# Shaping a nanobody against a STAS/SEC14 domain protein

The target is a STAS/SEC14 domain-containing protein from Archangiaceae, and the sequence shown may be one domain of it. The binder is a nanobody.

Target sequence: MTIQREWKFGTHTAHFEQPDILWVKIHGETTLQDAIALSELYGELGNKHPYFVVTDLTDATSVETEAREHVSKSINPGWFLGSVYIGAGFVQKAVAKSLAFVHAMTGKLTFDMHFVATEPEARELIARERAQLSTRVA

Starting nanobody: QVQLVESGGGLVQPGRSLRLSCAASGYTVSISAMAWYRQAPGKQRELVASIITASDTEYADSVKGRFTISRDNGKNTVYLQMNSLKPEDTAVYYCNVLLYDYWGQGTQVTVSS

The predicted pose of the binder on its target:
Amino acid sequence: MTIQREWKFGTHTAHFEQPDILWVKIHGETTLQDAIALSELYGELGNKHPYFVVTDLTDATSVETEAREHVSKSINPGWFLGSVYIGAGFVQKAVAKSLAFVHAMTGKLTFDMHFVATEPEARELIARERAQLSTRVA
Amino acid sequence: QVQLVESGGGLVQPGRSLRLSCAASGYTVSISAMAWYRQAPGKQRELVASIITASDTEYADSVKGRFTISRDNGKNTVYLQMNSLKPEDTAVYYCNVLLYDYWGQGTQVTVSS
């Protein structure tokens, strides 16, 4: 039996798909309060087991300065097996890559960041990443 | 205190080139993404280019192939090489530290015959 968990924070939602995918849907602006809630969720899940995070930015608009600063300081790269963005525009891609670079400079970053247009593409990419992880262990 | 000072703007004819410079103090340009934005009269400010490393750059579609962002870490300076300039490139150009929204005061670029 698969137990699904769902979360709402501001205008945004998330749900966890067993065994290891957190789906996040961003709608509208991300405030500092939203970033704090999301960072706490990431840590609650990631401190138990690492997972893939898929962030759908199709309906995203803006991110408050304080929210960007909070995410930059609070994300632990060890929480993630990989990060996939759906529908990231030019600005969102630049921001996401900048965050990953800052974390790489402060420690050993071990996950890849990916940009796709659709959910099926995200699933295909995760399947390839899982296969690669299995062959490295073997 | 973070300061970003843009220079190199001016009036040029279409098809010509300009090189913008952004000298930073109080911030090290190599530790996060640096960016150039522009704002044309009556328009919203738009991202033009960003750089994380020499090989990790992004460009708006409207400038791709014509503009090149670069940086000299020894001089703590970011550049925007603008080739094949068009009248629609006319704007105030701003240097920015992307994650923290630190901004320069801007430099005017005017492309007109």
């Amino acid at each position: 039996m698969t137990i699904q968990r769902e979360w709402k924070f501001g205008t945004h939602t998330a749900h966890f798909e067993q065994p290891d995918i957190l789906w996040v849907k961003i709608h509208g602006e991300t405030t500092l309060q939203d970033a704090i809630a999301l960072s706490e969720l990431y840590g609650e899940l990631g401190n138990k087991h690492p997972y893939f995070v898929v962030t759908d930015l199709t309906d995203a608009t803006s991110v408050e300065t304080e929210a960007r600063e909070h995410v930059s300081k609070s994300i632990n790269p060890g929480w993630f097996l990989g990060s996939v963005y759906i529908g990231a525009g030019f600005v969102q891609k630049a921001v996401a890559k900048s965050l990953a670079f800052v974390h790489a400079m402060t420690g050993k970053l071990t996950f890849d960041m990916h940009f796709v247009a659709t959910e099926p593409e995200a699933r295909e990419l995760i399947a390839r990443e899982r296969a690669q992880l299995s062959t490295r262990v073997a | 205190q973070v300061q970003l000072v843009e220079s190199g703007g001016g009036l040029v004819q279409p098809g010509r080139s300009l090189r913008l410079s952004c000298a930073a103090s109080g911030y090290t340009v190599s530790i996060s993404a640096m960016a150039w934005y522009r704002q044309a009269p009556g328009k919203q400010r738009e991202l033009v280019a960003s750089i994380i490393t020499a090989s990790d750059t992004e460009y708006a579609d409207s400038v791709k192939g014509r503009f090149t962002i670069s940086r000299d870490n020894g001089k703590n300076t970011v550049y925007l090489q603008m080739n094949s300039l068009k009248p629609e490139d006319t704007a105030v150009y701003y240097c920015n530290v992307l994650l923290y929204d630190y901004w320069g005061q801007g430099t005017q670029v005017t492309v007109s015959s």

The site is helical. One stretch of the target presents Thr65, Arg68, Glu69 and Ser72, while another, from Phe90 to Met105, mixes hydrophobic side chains with lysines and a serine. Numbering is sequential along each chain, not by an antibody scheme.

All structures and outcomes here are computer predictions, not laboratory measurements. Each step changes the incumbent, the best design so far, and is compared with it.

## Step 1: leucine 99 to isoleucine

Q: What does changing the binder's leucine 99 to isoleucine do in CDR3?

A: It is predicted to be deleterious. The leucine rests against the target's Ser98 and Leu99, but the variant cannot be placed reliably. Branching nearer the backbone may fit poorly in this version of the nanobody. The starting design remains the incumbent.

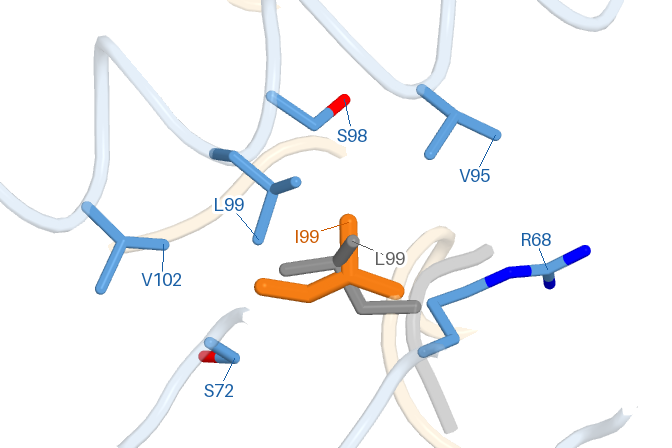
Leucine 99 (gray) to isoleucine (orange), with target residues including Ser98 and Leu99 in blue. The close-ups each come from a single predicted structure, whose polar contacts are dashed; the description keeps to bonds found in a majority of the models.

## Step 2: serine 32 to tyrosine, tyrosine 59 to phenylalanine

Q: How does serine 32 to tyrosine in CDR1 fare with tyrosine 59 to phenylalanine in CDR2?

A: The pair underperforms in silico and is dropped. Ser32 only grazes the target's Ser98, Phe101 and Val102, as Tyr59 does its Phe90. The variant's position is uncertain, so neither change can be singled out.

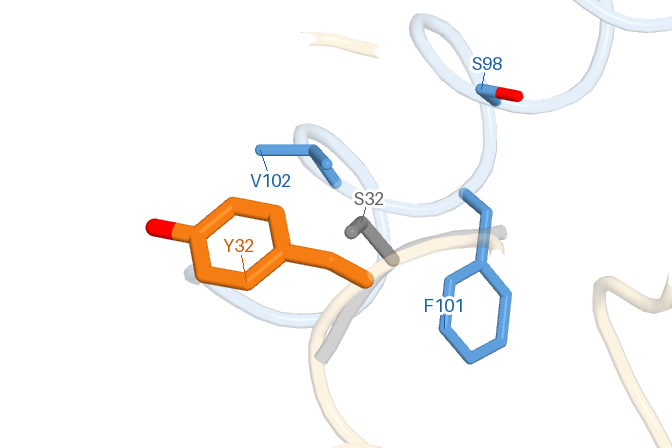
Serine 32 to tyrosine, near target Ser98, Phe101 and Val102.

## Step 3: aspartate 56 to glutamate, aspartate 101 to threonine

Q: What about aspartate 56 to glutamate in CDR2, with aspartate 101 to threonine in CDR3?

A: This step is predicted to be deleterious and is discarded. Asp56 forms a salt bridge with the target's Lys97, and Asp101 lies against its Thr65. One change lengthens an acid and the other removes a charge, but no dependable complex emerges to show which matters.

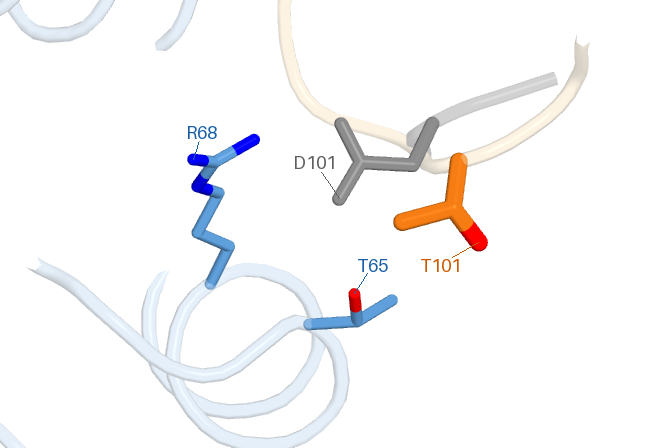
Aspartate 101 to threonine, laid onto the earlier pose beside target Thr65 and Arg68.

## Step 4: serine 32 to alanine, tyrosine 100 to serine

Q: What follows from serine 32 to alanine in CDR1 and tyrosine 100 to serine in CDR3?

A: The variant underperforms in silico and is set aside. Its placement is unresolved. Losing the ring that leans on the target's Glu69 is a plausible cost, though Ser32 also loses its hydroxyl.

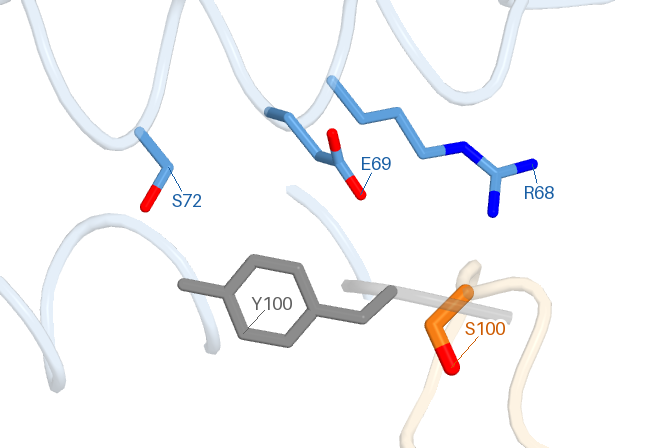
Tyrosine 100 to serine, overlaid on the earlier pose near target Arg68, Glu69 and Ser72.

## Step 5: isoleucine 31 to serine, alanine 33 to glycine

Q: How does CDR1 respond to isoleucine 31 to serine and alanine 33 to glycine?

A: The pair is predicted to be beneficial and joins the incumbent. Position 31 skims the target's Phe101, Val102 and Met105 either way. Gly33 gives up alanine's packing and backbone hydrogen bond with target Ser98, which the binder's Ile52 now meets. The binder's Leu99 shifts from Ser98 to Val102, and its Leu98 leaves Val95. Smaller side chains may let the loops settle differently.

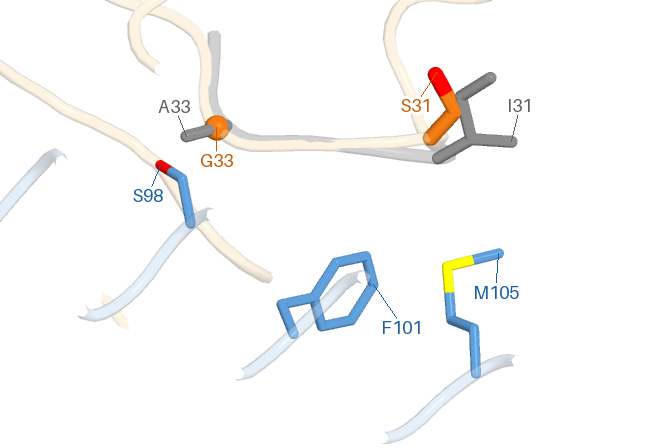
Isoleucine 31 to serine and alanine 33 to glycine, with target Ser98, Phe101 and Met105.

## Step 6: isoleucine 52 to leucine, tyrosine 100 to lysine

Q: What comes of isoleucine 52 to leucine in CDR2, plus tyrosine 100 to lysine in CDR3?

A: Together they underperform in silico and are not kept. Leu52 retains the contacts with the target's Lys97, Ser98 and Phe101. Tyr100 lies against target Glu69 and hydrogen-bonds to Ser72, whereas lysine scarcely reaches Glu69 despite its opposite charge. That loss is the likelier cause, although it is not isolated.

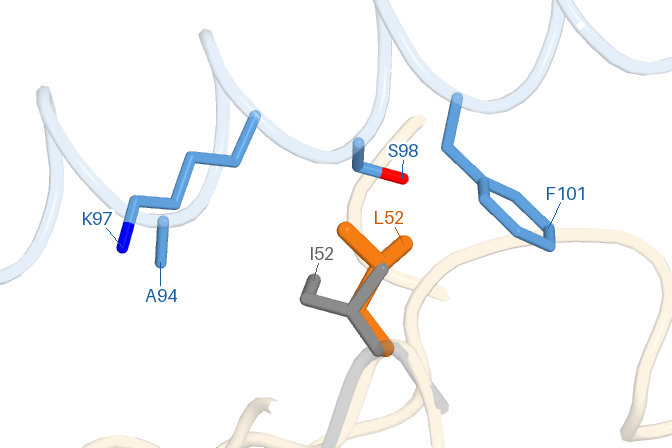
Isoleucine 52 to leucine, among target Ala94, Lys97, Ser98 and Phe101.

## Step 7: isoleucine 52 to arginine

Q: And isoleucine 52 to arginine, by itself?

A: This is predicted to be strongly deleterious, so Ile52 stays. No credible binding arrangement is found. Arginine would bring a long, positive side chain beside the target's Lys97 and Phe101, probably a poor substitute for compact hydrophobic packing.

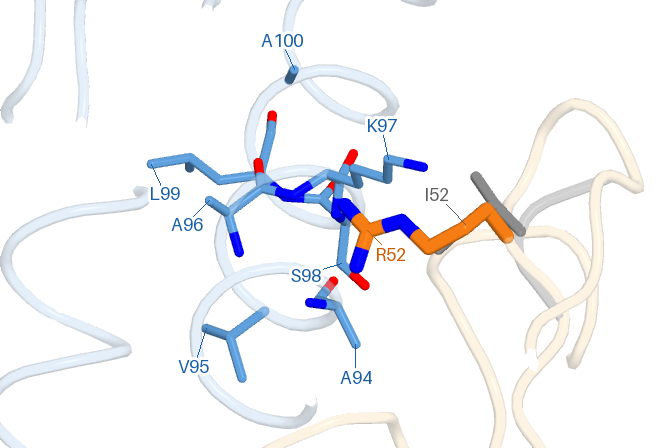
Isoleucine 52 to arginine, superimposed on the earlier pose beside target Ala94 through Ala100.

## Step 8: serine 30 to asparagine

Q: What is the effect of serine 30 to asparagine in CDR1?

A: The prediction is neutral, and the incumbent stands. Serine brushes the target's Phe101 and Met105, and asparagine only Phe101. Swapping polar residues at this fringe seems to matter little.

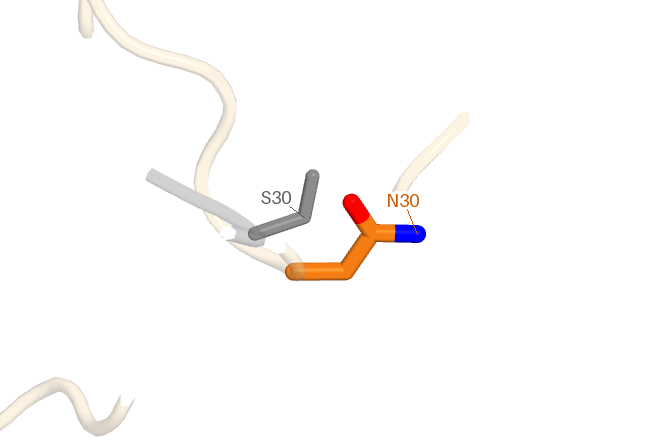
Serine 30 to asparagine, with no target residue close enough to draw.

## Step 9: leucine 98 to isoleucine

Q: How does leucine 98 to isoleucine play out in CDR3?

A: It outperforms the incumbent in silico and is carried forward. Ile98 keeps the backbone hydrogen bond to the target's Arg68 and the packing against Ala94, while adding Val95 and Ser98. Its branching appears to fit the helix surface more closely. The binder's Glu58 also gains a salt bridge to target Lys93.

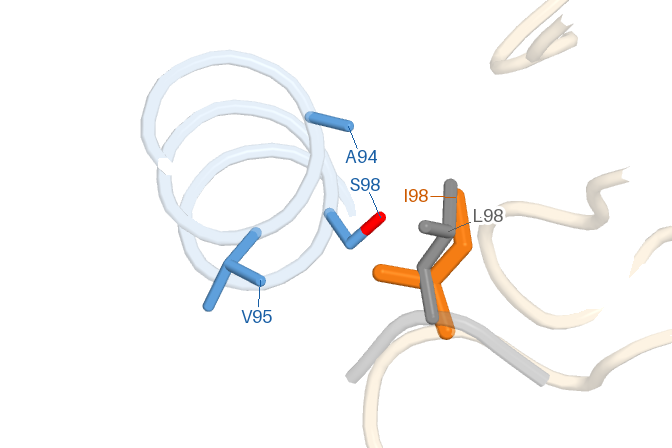
Leucine 98 to isoleucine, against target Ala94, Val95 and Ser98.

## Step 10: tyrosine 100 to phenylalanine

Q: Where does tyrosine 100 to phenylalanine leave the design?

A: The change is predicted to be neutral, and tyrosine stays. Either ring rests on the target's Glu69, so the hydroxyl looks dispensable. The binder's Asp101 loses a hydrogen bond to target Thr65 without evident cost.

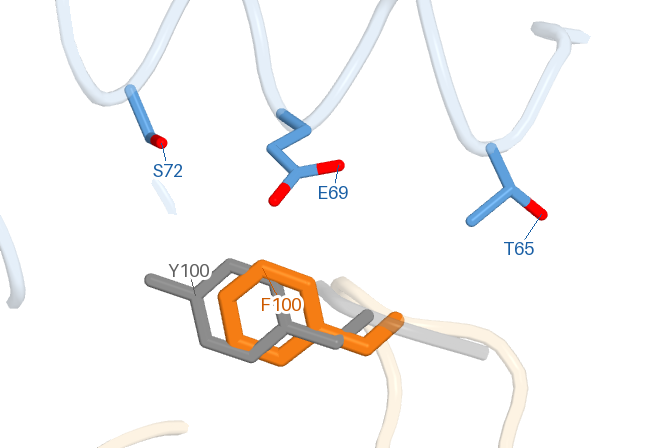
Tyrosine 100 to phenylalanine, near target Thr65, Glu69 and Ser72.

## Step 11: serine 50 to tyrosine, tyrosine 59 to glutamine

Q: What happens in CDR2 with serine 50 to tyrosine and tyrosine 59 to glutamine?

A: A beneficial effect is predicted, and both are kept. Ser50 hardly reaches the target's Phe90 and Ala94, but Tyr50 presses against both and against Lys97, to which it also hydrogen-bonds. The binder's Asp56 gains packing with that lysine too. Position 59 stays marginal, so filling space at 50 is the likely, though unseparated, explanation.

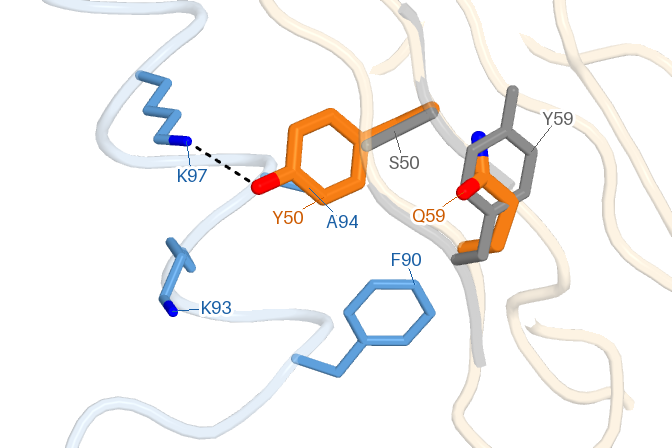
Serine 50 to tyrosine and tyrosine 59 to glutamine, with target Phe90, Lys93, Ala94 and Lys97.

## Step 12: threonine 53 to tyrosine, leucine 99 to tryptophan

Q: How do threonine 53 to tyrosine in CDR2 and leucine 99 to tryptophan in CDR3 compare?

A: They underperform the incumbent in silico and are dropped. Position 53 still meets the target's Phe101. Trp99 leaves target Ser98, keeps Leu99 and Val102, and reaches Arg68, Ser72 and Val95. The binder's Ser32 gains a hydrogen bond to Ser98, but its Asp56 and Asp101 lose packing with Lys97 and Thr65. The added bulk may unsettle the wider interface.

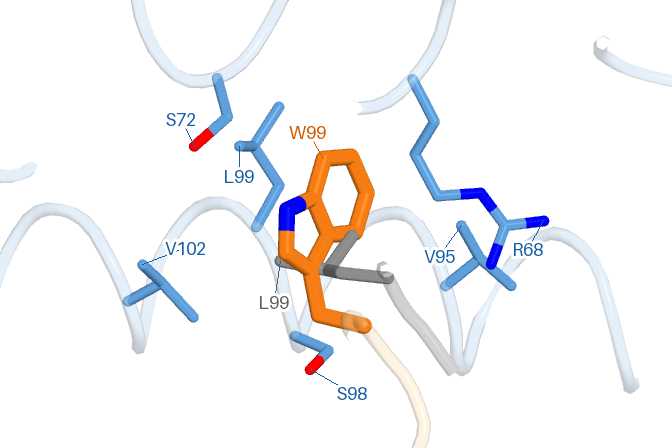
Leucine 99 to tryptophan, amid target Arg68, Ser72, Val95, Leu99 and Val102.

## Step 13: tyrosine 50 to phenylalanine

Q: What does tyrosine 50 to phenylalanine do?

A: It performs about equally in silico, and Tyr50 remains. The ring still covers the target's Phe90, Ala94 and Lys97 without the hydrogen bond, suggesting that packing matters more. The binder's Glu58 may also compensate, gaining contact with target Lys93 and a salt bridge to Lys97.

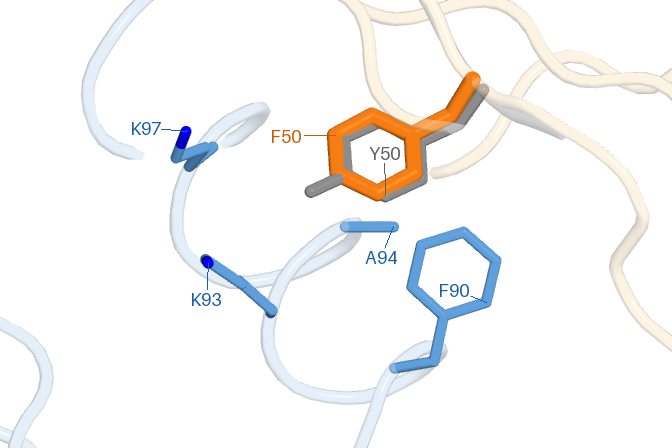
Tyrosine 50 to phenylalanine, beside target Phe90, Lys93, Ala94 and Lys97.

## Step 14: serine 31 to isoleucine, aspartate 101 to tyrosine

Q: What results from serine 31 to isoleucine in CDR1 and aspartate 101 to tyrosine in CDR3?

A: The combination is predicted to be deleterious and is left behind. Position 31 remains peripheral. Tyr101 touches the target's Thr65 but lacks aspartate's hydrogen bond, and the binder's Glu58 loses its salt bridge to Lys93. Since that hydrogen bond goes harmlessly in step 10, its loss is an incomplete explanation.

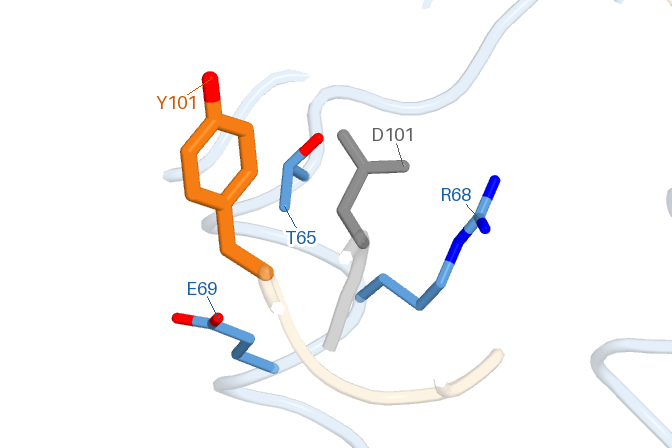
Aspartate 101 to tyrosine, near target Thr65, Arg68 and Glu69.

## Step 15: leucine 99 to isoleucine, tyrosine 100 to histidine

Q: How does CDR3 take leucine 99 to isoleucine with tyrosine 100 to histidine?

A: The pair outperforms in silico and becomes the incumbent. Ile99 keeps the target's Ser98, Leu99 and Val102 and adds Ser72. His100 preserves ring packing on target Glu69 and adds a hydrogen bond to it. The same isoleucine underperforms in step 1, so its effect may depend on the surrounding changes, or histidine may outweigh a cost.

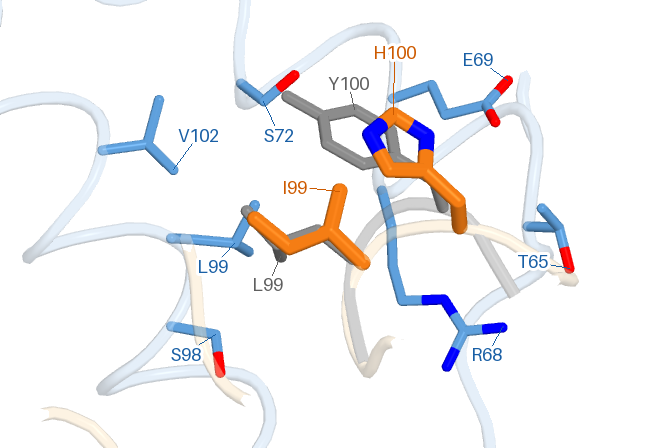
Leucine 99 to isoleucine and tyrosine 100 to histidine, with target residues including Glu69, Ser72 and Val102.

## The resulting design

The step 15 design is the best overall. It has a confidently modelled interface and far outperforms the start in silico, carrying Ser31, Gly33, Tyr50, Gln59, Ile98, Ile99 and His100.

Final nanobody: QVQLVESGGGLVQPGRSLRLSCAASGYTVSSSGMAWYRQAPGKQRELVAYIITASDTEQADSVKGRFTISRDNGKNTVYLQMNSLKPEDTAVYYCNVIIHDYWGQGTQVTVSS

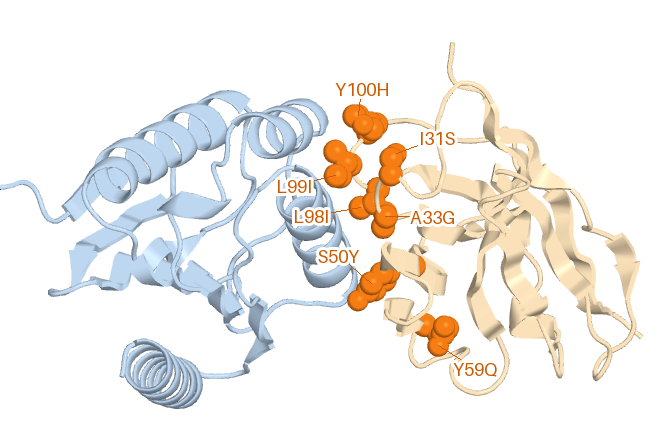
The whole final complex, with the target pale blue, the binder pale orange and side chains that differ from the start as orange spheres.

## What this target wants

The predictions favor hydrophobic packing along the target helix from Phe90 to Val102. The binder supplies an aromatic ring at 50, compact aliphatic residues at 52, 98 and 99, and Thr53 against target Phe101. Framework Leu47 and Ala60 join Glu58 around target Phe90. Small residues at 31 and 33 are favored as a pair.

Polar contacts complete the modelled interface: binder Asp56 pairs with target Lys97, the backbone at 98 bonds to Arg68, and Asp101 meets Thr65. Position 100 appears to want a ring against target Glu69, with histidine also offering a hydrogen bond.

The predictions argue most clearly against arginine at 52. Serine or lysine at 100, and large aromatics at 32, 53, 99 or 101, also merit caution, although each appears only in an underperforming pair.